The starting design is a helical minibinder of 73 residues, modelled against a carboxymuconolactone decarboxylase-like domain-containing protein from Undibacterium. Every structure here is computed, and every verdict on binding is drawn from those models, not from measurement.

Target: MTLKLNFPGLAPAAYQALAGVNTVLDASSLGKSLIDLVFLRVSQINGCAFCVDKHAHDLLEHGDNFQRLNSLVCWREAPCFSEKERAALAWSEALTNIAGKHVDEALQHELPKHFTEKELVDLAFVIGLMNAWNRVAIACGKSFSVR

Starting design: QSFIEAMLEDASEEELLNLIEYIQGRLAELLADGSEEARFMARVVAIFLAEAIRAYERERRRRRRRSGSSSSR

Binder helix 1 sets F3, I4 and M7 against a largely aromatic surface that includes target Y15, F50 and W133. Helix 2 lies over target N6, P12 and A13, and helix 3 meets the target helix running from Q16 to T23. All mutations are in the binder, and each variant is built on and compared with the reference, the best design so far.

The first variant is S2A/F3P/D10N/F48Y. S2 grazes target K54, F3 nestles among target F50, C51, K54, H55, M130 and W133, D10 forms a salt bridge with target K142, and F48 covers target Q16, A19 and G20. The result is a large predicted loss, with no reliable pose. Proline probably cannot fill the space left by the ring.

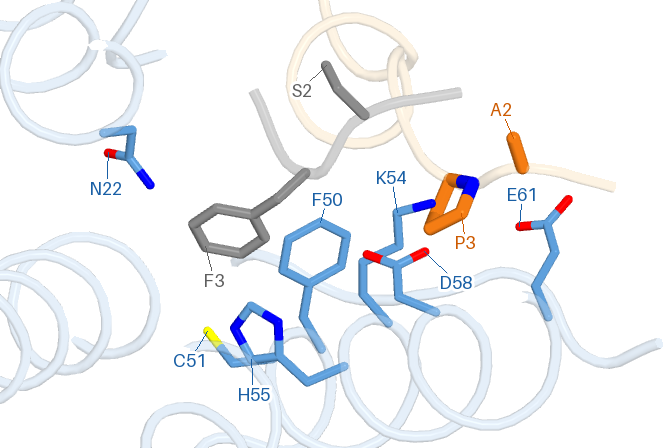
F3P and S2A laid onto the earlier design's pose near target F50, K54 and H55, with old side chains gray, new ones orange and target residues blue. In every panel, a dashed line is a polar contact in that particular model; the description keeps to bonds found in a majority of the models.

F3D/I4R replaces the same ring and its neighbor, which touches target Y15, A19, N22 and W133. This variant ranks far lower and cannot be placed with confidence. Burying charges where two hydrophobic side chains sat is likely costly.

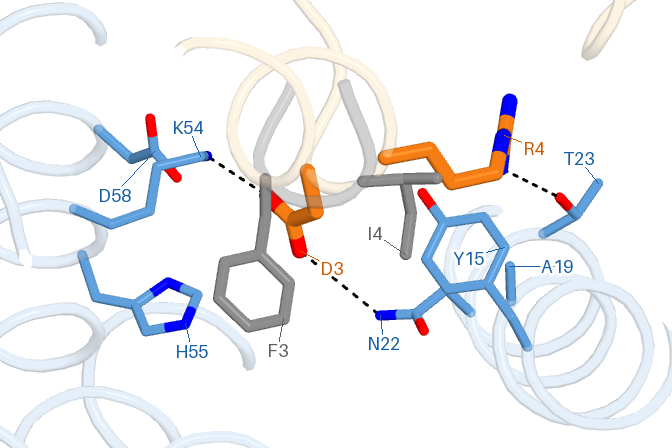
F3D and I4R with target Y15, A19, K54 and H55.

F3M/E9A/D10F/V44I alters the ring, both loop acids near target K142, and a valine resting on target T23. It is predicted to diminish binding, and its placement is uncertain. Methionine is hydrophobic but may be a poor substitute for a flat, rigid ring.

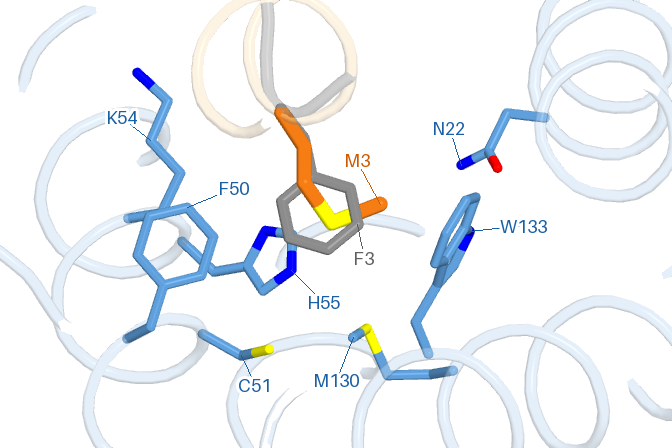
F3M with target F50, H55, M130 and W133.

In L19V/R26M, the original leucine lies against target P12 and the arginine only brushes target Q16. The pair ranks lower, without a dependable pose. Valine is shorter and less suited to a helix, but no contacts are available to test that explanation.

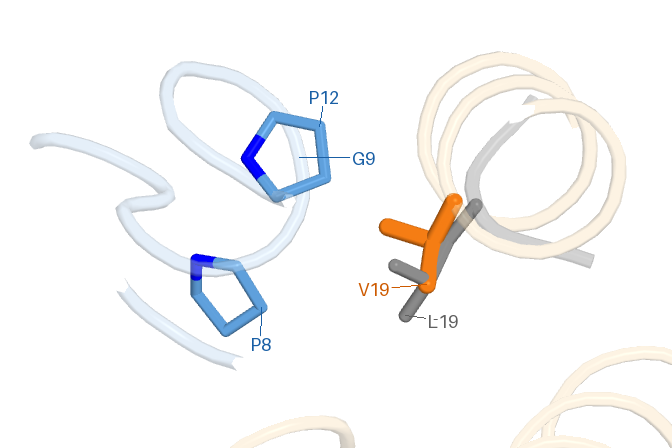
L19V with target P8, G9 and P12.

A6V/L8E changes two helix 1 residues: A6 sits against target F50 and K54, and L8 against target P8 and Y15. A predicted loss follows, and the complex is poorly defined. Glutamate may be ill suited to covering proline and tyrosine rings.

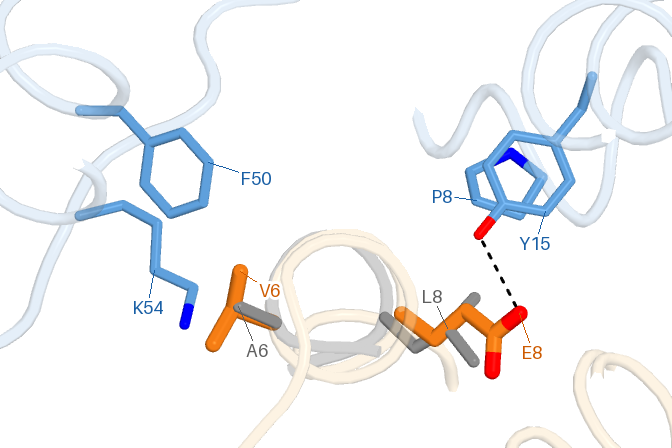
A6V and L8E with target P8, Y15, F50 and K54.

A6M/L8E/Y22R/I23H revisits those sites and adds Y22, which covers target P12 and A13, and I23, at the edge of target Q16. It ranks much lower, with no trustworthy pose. Two nonpolar contact patches now face charges, a plausible cause.

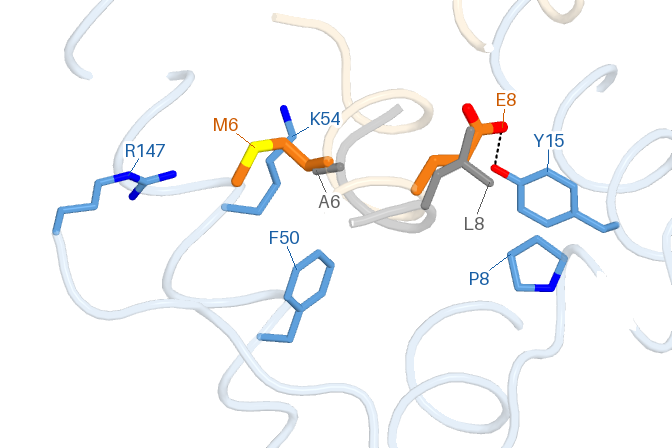
A6M and L8E with target P8, Y15, F50 and K54.

Q1L/D10A/Y22A/V44F involves a backbone hydrogen bond to target K54, the salt bridge to target K142, and the packing on target P12, A13 and T23. The set is predicted to diminish binding and leaves the pose unresolved. Alanine may leave a gap while phenylalanine crowds the target helix.

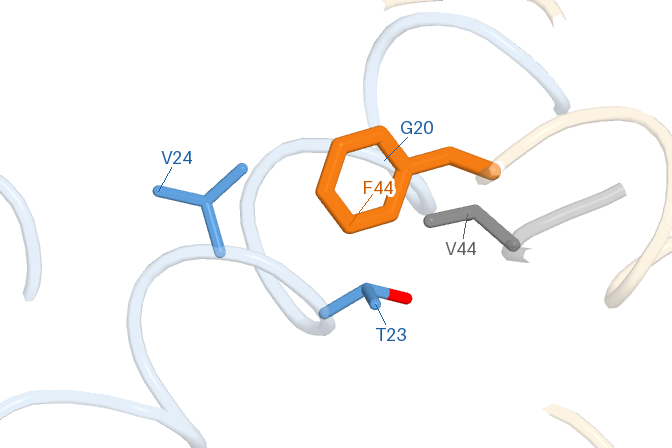
V44F with target G20, T23 and V24.

F3W/M7L/E9I/Y22R changes the helix 1 ring, the loop glutamate near target K142, the tyrosine over target P12, and M7, which contacts target F7, Y15, F50 and W133. This is a predicted loss, again with uncertain placement. Tryptophan may be too bulky, or arginine too polar for its site.

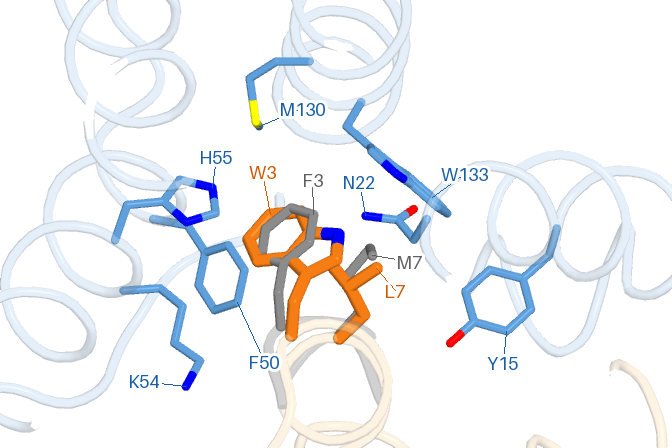
F3W and M7L with target Y15, F50, H55 and W133.

Next comes I4N/D10N/E15D/L19I. I4 lies by target A19 and W133, D10 pairs with target K142, E15 hydrogen-bonds to target N6, and L19 meets target P12. The ranking is essentially unchanged, and the starting design remains the reference. The new N4 keeps the backbone bond to target Y15 and adds hydrogen bonds to target T23 and the A19 backbone. D15 still bonds to target N6, and I19 shifts to target P8. The new bonds may offset the vanished salt bridge and the contacts F3 loses with target F50 and K54.

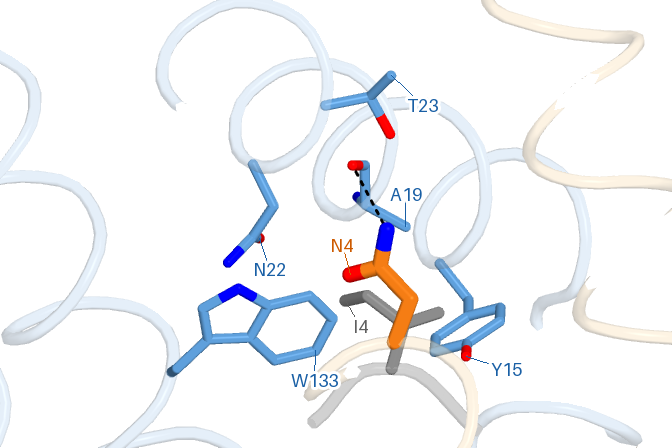
I4N with target Y15, A19, N22 and T23.

S2V/F3Q/I4M/I23V replaces both residues that share target W133, plus two at the margins, by target K54 and Q16. It ranks lower and has no convincing pose. A polar amide in place of the F3 ring is a likely contributor.

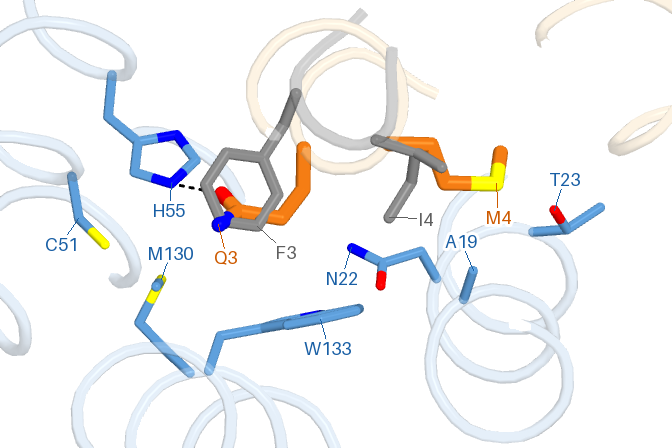
F3Q and I4M with target A19, H55, M130 and W133.

Q1D/D10T/L19I/I23Q alters residues facing target K54, K142, P12 and Q16, respectively. The outcome is a predicted loss with an ill-defined complex. The cause is unclear, since L19I and removal of the salt bridge were both tolerated in an earlier combination.

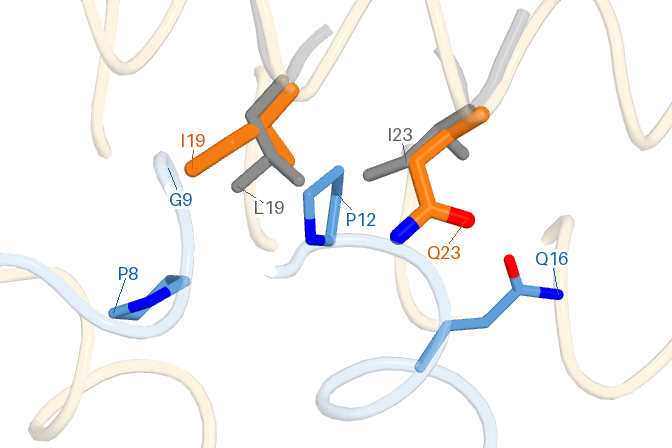
L19I and I23Q with target P8, P12 and Q16.

In L8P/E15D/R26Q/V45I, L8 starts on target P8 and Y15, E15 bonds to target N6, and the other two skim target Q16. This is predicted to diminish binding, and no firm pose emerges. Proline may distort the end of helix 1 as well as removing leucine's packing.

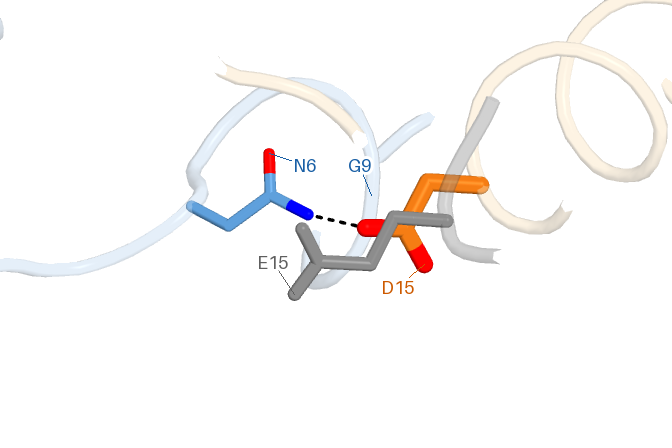
E15D with target N6 and G9.

Y22F/F48Q changes two aromatics, one over target P12 and A13, the other over target Q16, A19 and G20. It brings a predicted gain and becomes the reference. F22 keeps the tyrosine's contacts and adds target Q16. Q48 hydrogen-bonds to both the side chain and backbone of target Q16 while still touching A19. Binder V44 and I47 pick up target G20 and T23, respectively. An amide probably suits this partly polar surface, though the two mutations share the result.

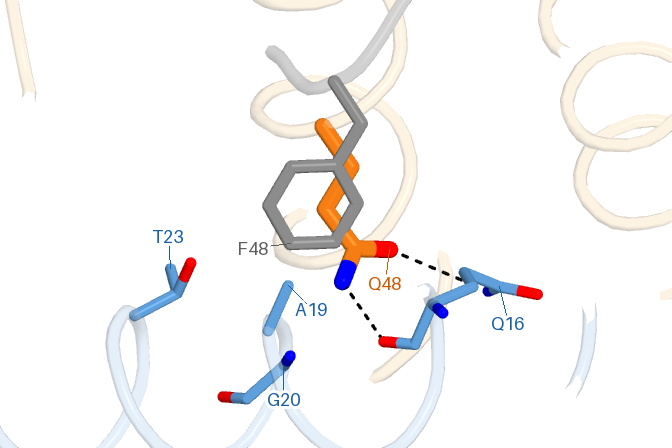
F48Q with target Q16, A19, G20 and T23.

F3A/F22W/F40Y/Q48E changes the ring by target W133, the ring on target P12, a phenylalanine touching target V24, and the glutamine bonded to target Q16. It ranks below the new reference. W22 and Y40 keep their partners and E48 still bonds to target Q16, but A3 reaches only target K54. The emptied pocket is the likeliest explanation.

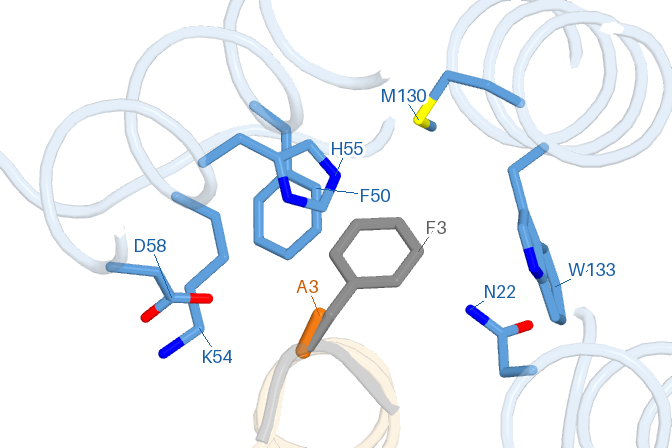
F3A with target F50, K54, H55, M130 and W133.

Q1K/E15Y swaps the residues hydrogen-bonded to target K54 and N6. The models give a predicted loss. K1 retains its bond, which uses the backbone, whereas Y15 of the binder touches target N6 and G9 without a hydrogen bond. That missing bond may matter, as may the new positive charge near target K54.

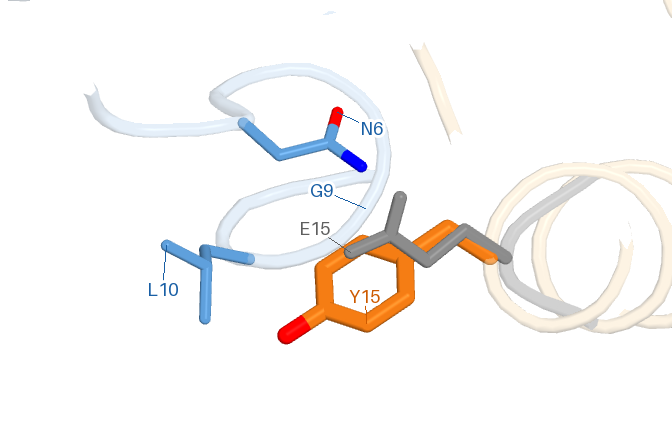
E15Y with target N6, G9 and L10.

In I4P/M7L/A11V/F22Y, I4 starts against target A19, N22 and W133, M7 against target F7, F50 and W133, A11 just within reach of target N6, and F22 over target P12, A13 and Q16. The variant is predicted to boost binding greatly and takes over as the reference, keeping F48Q and restoring the original tyrosine. P4 gives up target W133 but holds the backbone bond to target Y15. L7 and Y22 keep their predecessors' partners, and V11 now covers target N6 and P8. Binder Q48 trades its bond to the target Q16 backbone for one to T23, and a backbone bond from binder E9 to target K142 replaces the salt bridge. Proline may stabilize the first turn of helix 1 while valine fills a gap, but no mutation is isolated.

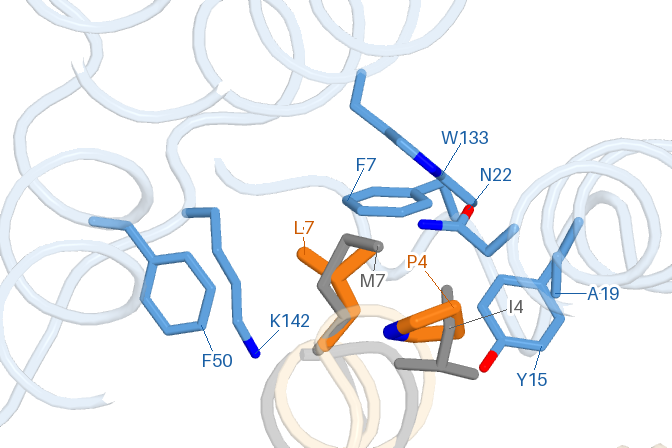
M7L and I4P with target F7, Y15, A19, F50 and W133.

E15Y/E57R replaces the glutamate bonded to target N6 and another with no lasting target contact. It ranks far lower. The tyrosine spreads over target N6, G9 and L10 but makes no hydrogen bond, and binder Q48 loses its bond to target T23. R57 stays clear of the target. The lost N6 bond, common to both E15Y variants, is a plausible cause, though the charge reversal could act indirectly.

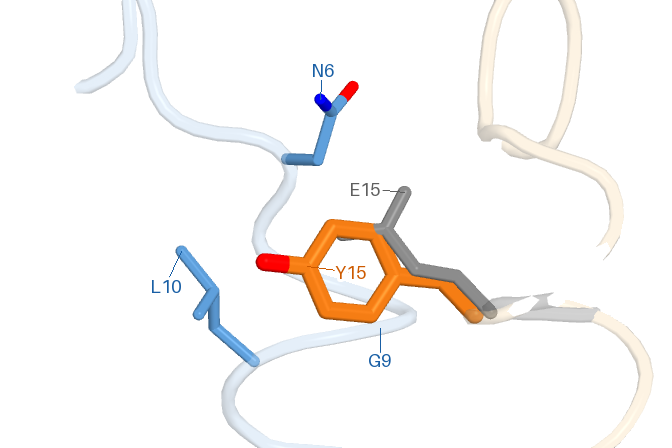
E15Y with target N6, G9 and L10.

The best design overall is I4P/M7L/A11V/F48Q relative to the start. It ranks far higher than the starting design and has a confidently predicted interface.

Final design: QSFPEALLEDVSEEELLNLIEYIQGRLAELLADGSEEARFMARVVAIQLAEAIRAYERERRRRRRRSGSSSSR

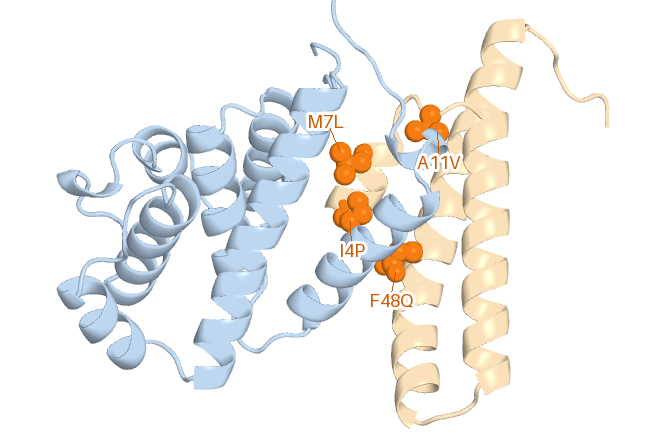
The final complex, with the target pale blue, the binder pale orange and side chains that differ from the start as orange spheres.

The predictions favor a hydrophobic helix 1 built around phenylalanine at binder position 3, seated among target F50, H55, M130 and W133. Every variant replacing it ranks lower, although each carries other mutations too. Leucine fits at position 7, against target F7, F50 and W133, and at position 8, against target P8 and Y15. Position 6 stays small, position 4 accepts proline, and valine at position 11 covers target N6 and P8.

On the other helices, the models favor an acid at binder position 15 to hydrogen-bond with target N6, leucine at 19 and an aromatic ring at 22 over target P12, and glutamine at 48 to bond with target Q16 and T23. The salt bridge to target K142 appears dispensable. On this evidence, avoid replacing F3, putting charge or proline at position 8, placing arginine or alanine at 22, or trading the hydrogen bond at 15 for aromatic bulk.